# Designing a minibinder against a bacterial DinB family protein

The target is a DinB family protein from bacteria.

Target sequence: MPAFLHEPAVRDALKQRVARLRPDATHRWGQMTVDQMLWHVNSGLESSLGRFAVKEQRLPLPNAVVKFLVFNLPWRRGKTPTAPEFVARDRYDFERERERLLGLIDEVTAKPVDSPWPASSFMGPMSGRDWMRMHARHLDHHLAQFGE

Starting minibinder: GVEELVAIIYAIAELAQKGELSEEEANEKFEENEEKYELMLSSFSPEEKEEFIEILEKKLEELAKKYGFKQ

A model of the two together, with the target as the first chain:
């Protein structure tokens, strides 16, 4: 059953999982440190608010097909394509990035779902409901990556 | 089943790569029956979903190779 970030139960549960992250948490797959994961997720949330310039990434599939696959298939550990702008290349302050994530969840869920939202780099045009579904899945995936 | 949904996706993607459908037309074509495709996919066991992903990946590699060799 799909989860949407703006639903209070989903939002609050994800925020609690974020709050439980520890600075010494280690990844269960992939190569990121926990601070890099937080920066990565924060960048995705800012992108949905129009604050982070992202180039369209072309695939050999129509955008509607890409969106269908992203929303209806399990995400494969370590194999999800990431636009270059979302690849963490530095180290980041854990406490700052965690606090930023908690605030960005509040900002994204406060934006009216039916208002205009930016397009995605891989999925093209996105409704607010599409973004709420995407963010819930993305947070769940990366929190699980670090044991939460 | 699995091969049916792969064939549907491949056919639409191929028509778009050939230029026989615009990207907008390909999106509309897929969206016309998206609820049906969602039901098909939801009926797949976890093992069938993995099979679907593997077959689709191979088909998309074939598609990319095929249109990379067009004269």
């Amino acid at each position: 059953m799909p989860a949407f970030l703006h639903e209070p139960a989903v939002r609050d549960a994800l925020k609690q999982r974020v709050a439980r992250l520890r600075p010494d948490a280690t990844h269960r797959w992939g190569q990121m440190t926990v601070d890099q994961m937080l920066w990565h997720v924060n960048s995705g949330l800012e992108s949905s608010l129009g604050r982070f310039a992202v180039k369209e990434q072309r695939l050999p599939l129509p955008n509607a097909v890409v969106k269908f696959l992203v929303f209806n298939l399990p995400w494969r550990r370590g194999k999800t394509p990431t636009a270059p702008e979302f690849v963490a290349r530095d180290r980041y302050d854990f406490e700052r990035e965690r606090e930023r994530l908690l605030g960005l969840i509040d900002e994204v869920t406060a934006k009216p779902v039916d208002s205009p939202w930016p397009a995605s780099s891989f999925m093209g045009p996105m409704s607010g409901r599409d973004w709420m579904r995407m963010h819930a899945r993305h947070l769940d995936h990366h929190l699980a990556q670090f044991g939460e | 089943g699995v091969e049916e949904l792969v064939a549907i996706i491949y056919a639409i993607a191929e028509l778009a790569q050939k230029g026989e459908l615009s990207e907008e037309e390909a999106n509309e074509k897929f969206e016309e029956n998206e609820e049906k495709y969602e039901l098909m996919l939801s009926s797949f066991s976890p093992e069938e979903k993995e099979e679907f992903i593997e077959i689709l990946e191979k088909k998309l590699e074939e598609l990319a190779k095929k249109y990379g060799f067009k004269q």

All structures and binding effects described here are computed, and none is measured.

## Helix 2 and the target's A64 and F68

Step 1. What does E34→M/E38→D/L63→K do to the starting design, our first template?

Result: It is predicted to bind worse. M34 still lies against the target's F68, but the shorter D38 only grazes that ring, which may outweigh K63's closer contact with the target's P60.

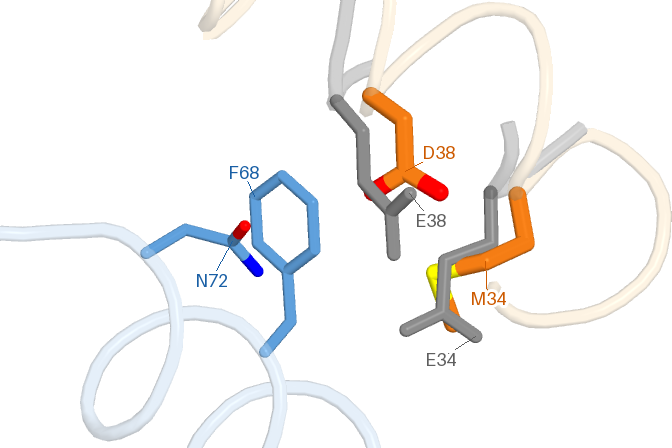
E38→D and E34→M beside F68 and N72, with old side chains gray, new ones orange and target residues blue. Here and below, any dashes link polar atoms that lie close in one sampled model; the description keeps to bonds found in a majority of the models.

Step 2. How does A13→Q/Y37→R/K49→R fare?

Result: The set is computed to be strongly unfavorable. Q13 and R49 gain contact with the target's L61 and P74. R37 still reaches the target's F68, but the binder's E34 no longer does, and an aromatic partner for that ring may be missed.

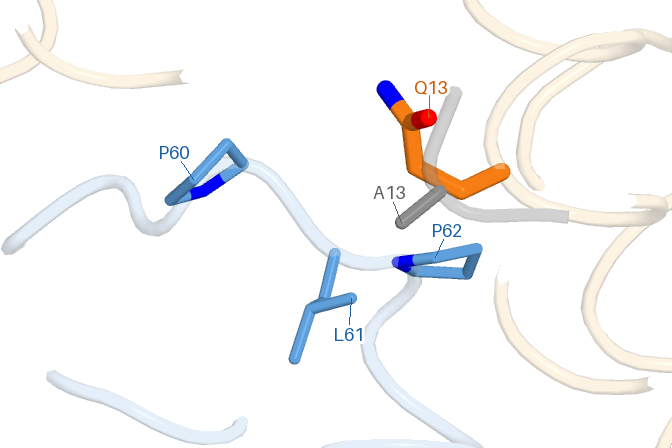
A13→Q near the target's P60, L61 and P62.

Step 3. What about Y37→E/E50→Q/L63→K?

Result: Predicted binding is worse. Q50 stays clear of the target, K63 meets its P60, and E37 keeps contact with its F68. Charge of either sign may be a poor replacement for tyrosine's broad face.

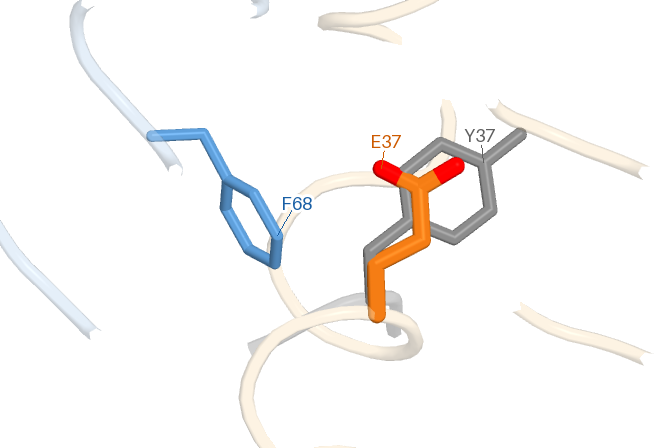
Y37→E beside the target's F68.

Step 4. Where does N27→T/Y37→K/L63→K lead?

Result: This variant is predicted to bind far worse. T27 lacks asparagine's hydrogen bonds to the target backbone at N63 and A64. K37 still touches the target's F68, but the binder's E31 and E34 lose their hold on A64 and F68, so the blame could lie in several places.

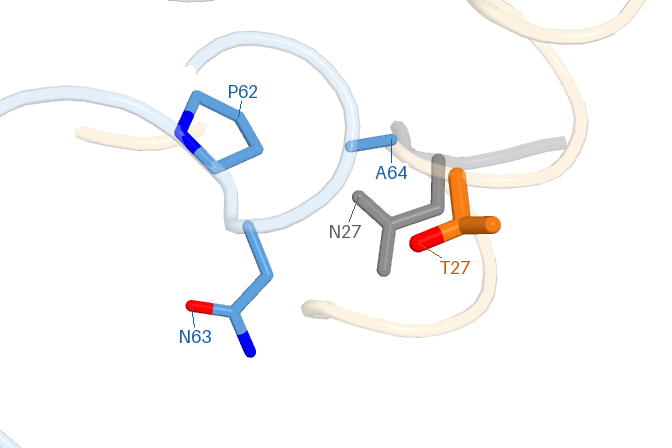
N27→T near the target's P62, N63 and A64.

## The hydrophobic face of the target helix

Step 5. What follows from E23→V/L41→Y/F52→N?

Result: Computed binding is much worse. V23 removes a charge near the target's like-charged E56. However, Y41 keeps the target's L73 while losing F68 and N72, and N52 leaves L69 and scarcely reaches L73. Poorer coverage of this greasy surface is a likely cause.

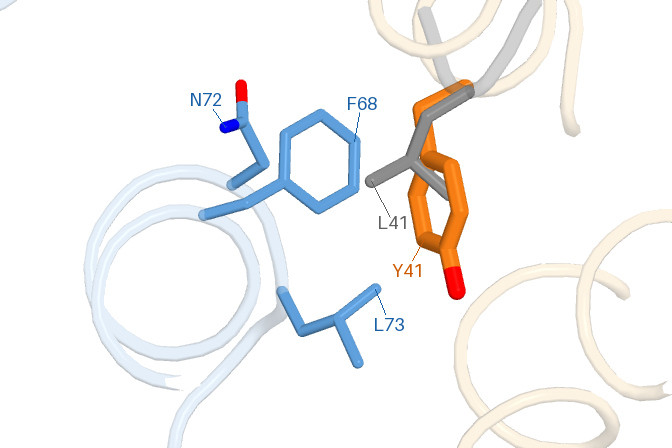
L41→Y with the target's F68, N72 and L73.

Step 6. How does I12→L/F30→S/E38→K compare?

Result: It is computed to be unfavorable. L12 remains peripheral, and K38 keeps contact with the target's F68. The binder's F30 spans the target's A64, V65 and F68, whereas small, polar serine only brushes the first two, probably leaving a gap.

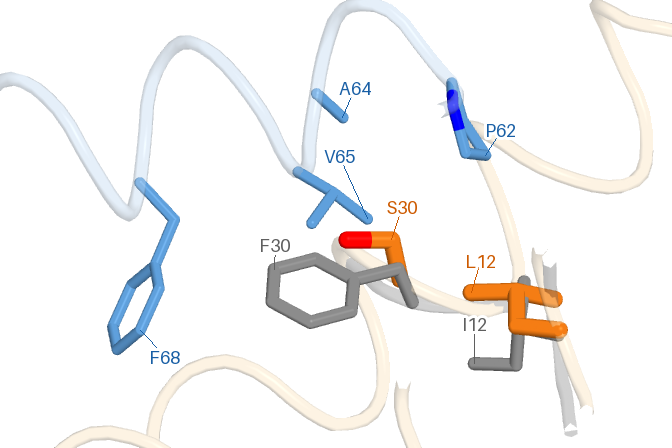
F30→S and I12→L near the target's P62, A64, V65 and F68.

Step 7. And F30→T/F52→L/E57→Q?

Result: The prediction is worse binding. Both smaller replacements for phenylalanine give up reach, T30 losing the target's F68 and L52 its L69. Q57 turns a salt bridge with the target's R76 into a hydrogen bond, though the binder's E54 takes over the charge pairing.

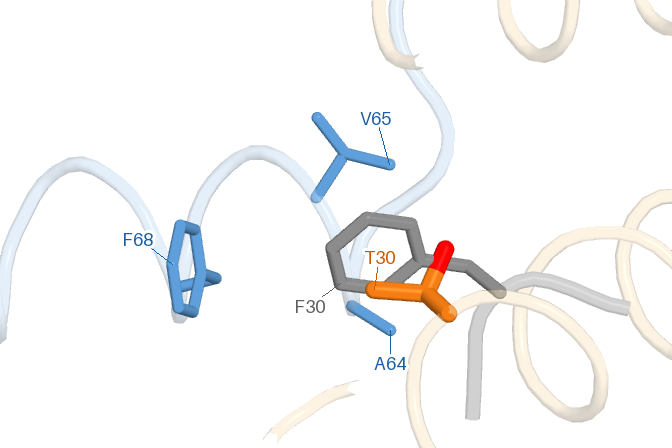
F30→T facing the target's A64, V65 and F68.

Step 8. What happens with F30→Y/E31→K/E57→S?

Result: The combination is computed to be highly unfavorable. Y30 preserves phenylalanine's contacts, but K31 pulls back from the target's A64, S57 loses its R76, and the binder's E34 slips off F68. Placing a hydroxyl against nonpolar residues may add to the cost.

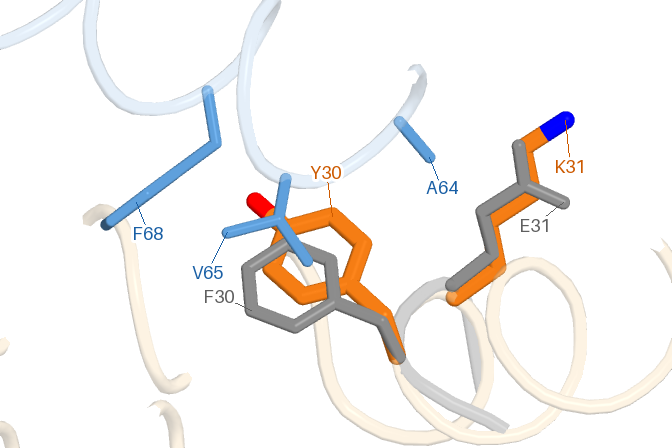
F30→Y and E31→K beside the target's A64, V65 and F68.

## The target's R58–P62 loop and the interface edges

Step 9. What is the effect of A13→S/A16→R/E57→R?

Result: This design is predicted to bind better and becomes the template. Where A16 has no lasting contact, R16 rests on the target's L61 and hydrogen-bonds to the backbone of L59 and L61. S13 also meets L61. These gains plausibly outweigh R16's proximity to the target's positive R58 and the loss of position 57's salt bridge.

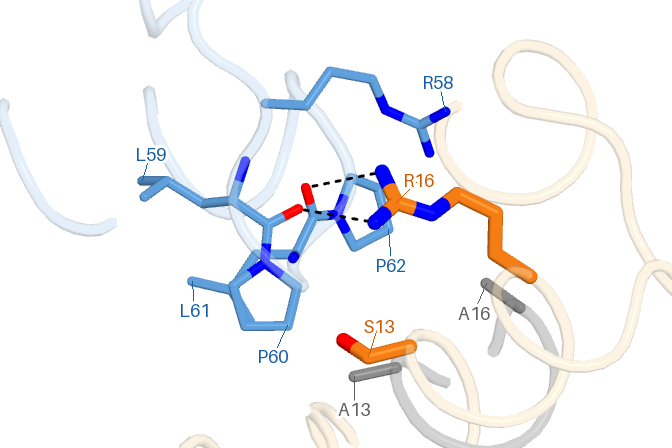
A16→R and A13→S along the target's R58, L59, P60, L61 and P62.

Step 10. What does N27→S/I53→F/F69→Y do to this template?

Result: Predicted binding is about the same, so the template stays. S27 keeps the backbone hydrogen bonds to the target's N63 and A64. F53 loses the target's L73 and Y69 its R58, perhaps offset by new contacts from the binder's Q17 and E23.

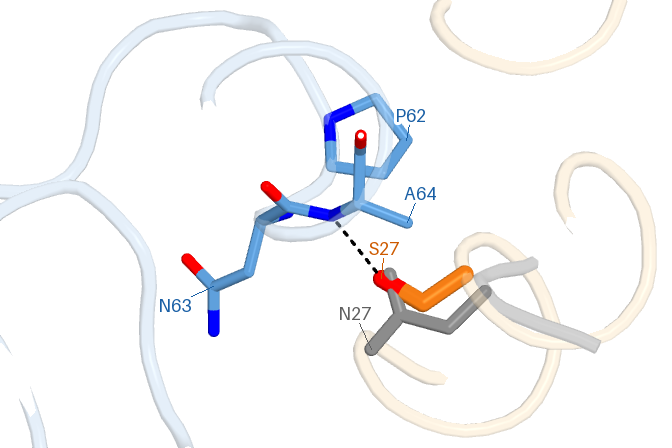
N27→S near the target's P62, N63 and A64.

Step 11. How about S13→D/N27→F/I53→W?

Result: It is predicted to bind far worse. The complex cannot be modelled reliably, so contacts offer no explanation. Crowding by the large rings is possible, as is a penalty for putting D13's charge beside the target's L61.

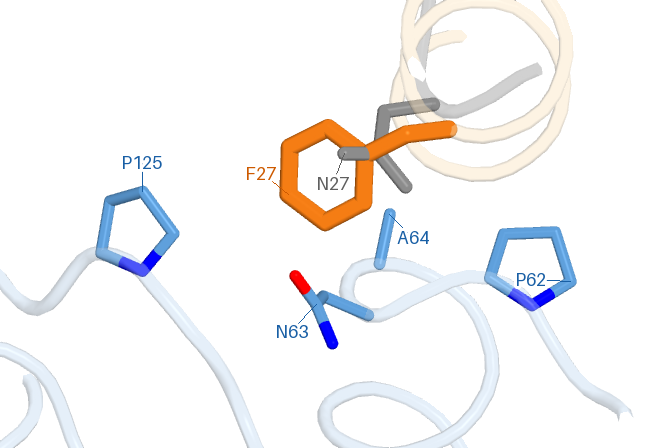
N27→F, laid onto the template's pose, near the target's P62, N63, A64 and P125.

Step 12. What comes of E34→D/E38→V/I53→Q?

Result: The set is computed to be roughly neutral and is not kept. D34 recedes from the target's F68, while V38 maintains contact. Q53 retains the target's L73 but not R76. These positions seem to allow some variety.

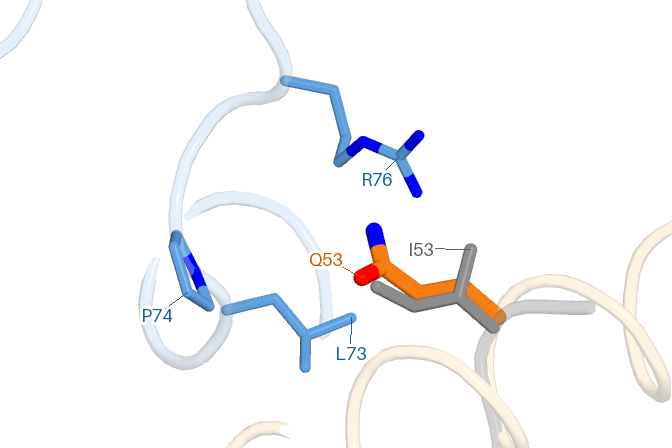
I53→Q beside the target's L73, P74 and R76.

Step 13. What does Q17→N/N27→S/F69→Y bring?

Result: It is computed to be favorable and becomes the template. N17 hydrogen-bonds to the target backbone at P60, which Q17 only skims. Y69 keeps phenylalanine's contacts and adds a backbone bond at the target's L59, while S27 retains the bond to A64 but not N63. Step 10 shares two of these substitutions without a gain, so having N17, keeping I53, or both may matter.

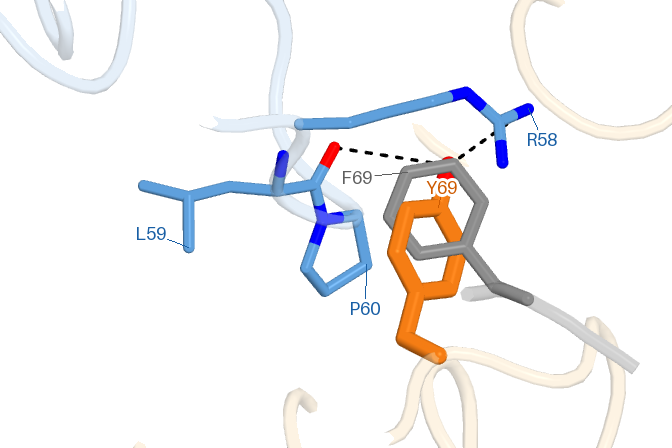
F69→Y against the target's R58, L59 and P60.

## Helices 2 and 3 across the interface

Step 14. How does I55→L/R57→D/L60→V perform?

Result: Predicted binding hardly changes, and the template stands. L55 stays off the interface, V60 touches the target's P60 as well as L61, and D57 restores a salt bridge to its R76. That pairing may be too exposed to water to add much.

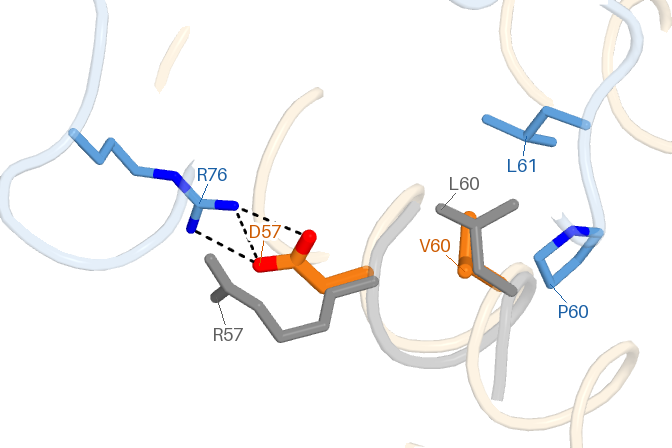
L60→V and R57→D with the target's P60, L61 and R76.

Step 15. What about F30→Y/L41→F/Y69→H?

Result: This variant is predicted to bind worse. Y30 again keeps its neighbors, but F41, like Y41 earlier, loses the target's F68. H69 holds only the target's R58, giving up P60 and L59 with its backbone bond. Any of the three could contribute.

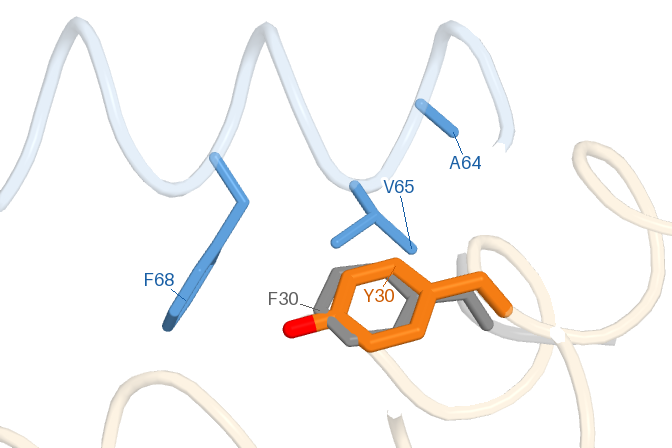
F30→Y facing the target's A64, V65 and F68.

Step 16. Where does S27→K/E54→D/R57→Y leave the design?

Result: It is computed to be about neutral and is not adopted. K27 touches the target's A64 without serine's hydrogen bond, and the binder's R16 loses its bond to L61. D54 forms a salt bridge with the target's R76, which Y57 only brushes. Gains and losses appear to cancel.

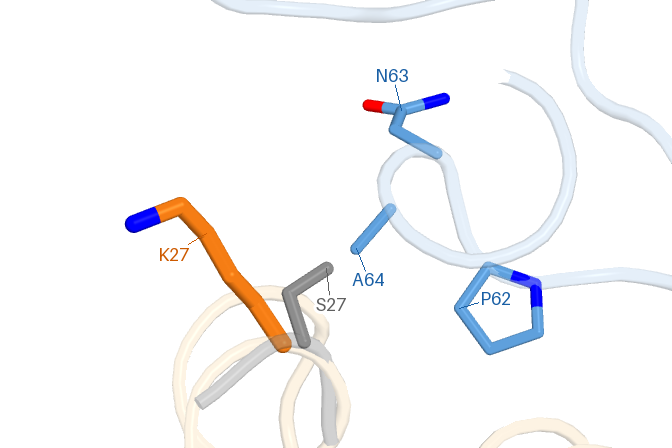
S27→K near the target's P62, N63 and A64.

## What this target wants

The best design is the template from step 13, carrying A13→S/A16→R/Q17→N/N27→S/E57→R/F69→Y. It is predicted to bind better than the start, with a confidently modelled interface.

Final sequence: GVEELVAIIYAISELRNKGELSEEEASEKFEENEEKYELMLSSFSPEEKEEFIEILRKKLEELAKKYGYKQ

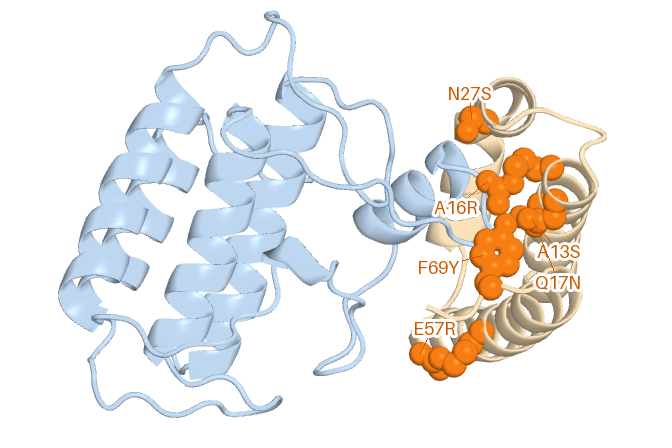
The final complex, with the target pale blue, the binder pale orange and side chains that differ from the start as orange spheres.

Every step combines substitutions, so preferences at single positions are inferences. The predictions favor a close hydrophobic fit over the target's A64, V65, F68, L69 and L73, supplied by the binder's F30, Y37, L41 and F52. Every variant that alters one of these is predicted to bind worse. That argues against smaller or more polar residues at 30 and 52, charge at 37, and rings at 41.

Along the target's L59–L61 loop, the predictions favor side chains that donate hydrogen bonds to the backbone, namely the binder's R16, N17 and Y69. Serine suits binder position 27 and lysine appears tolerated, while the variants carrying threonine or phenylalanine there fare poorly. Binder positions 34, 38, 53 and 57 seem more forgiving, and a salt bridge to the target's R76 looks optional, so it is not worth sacrificing the hydrophobic fit to gain one.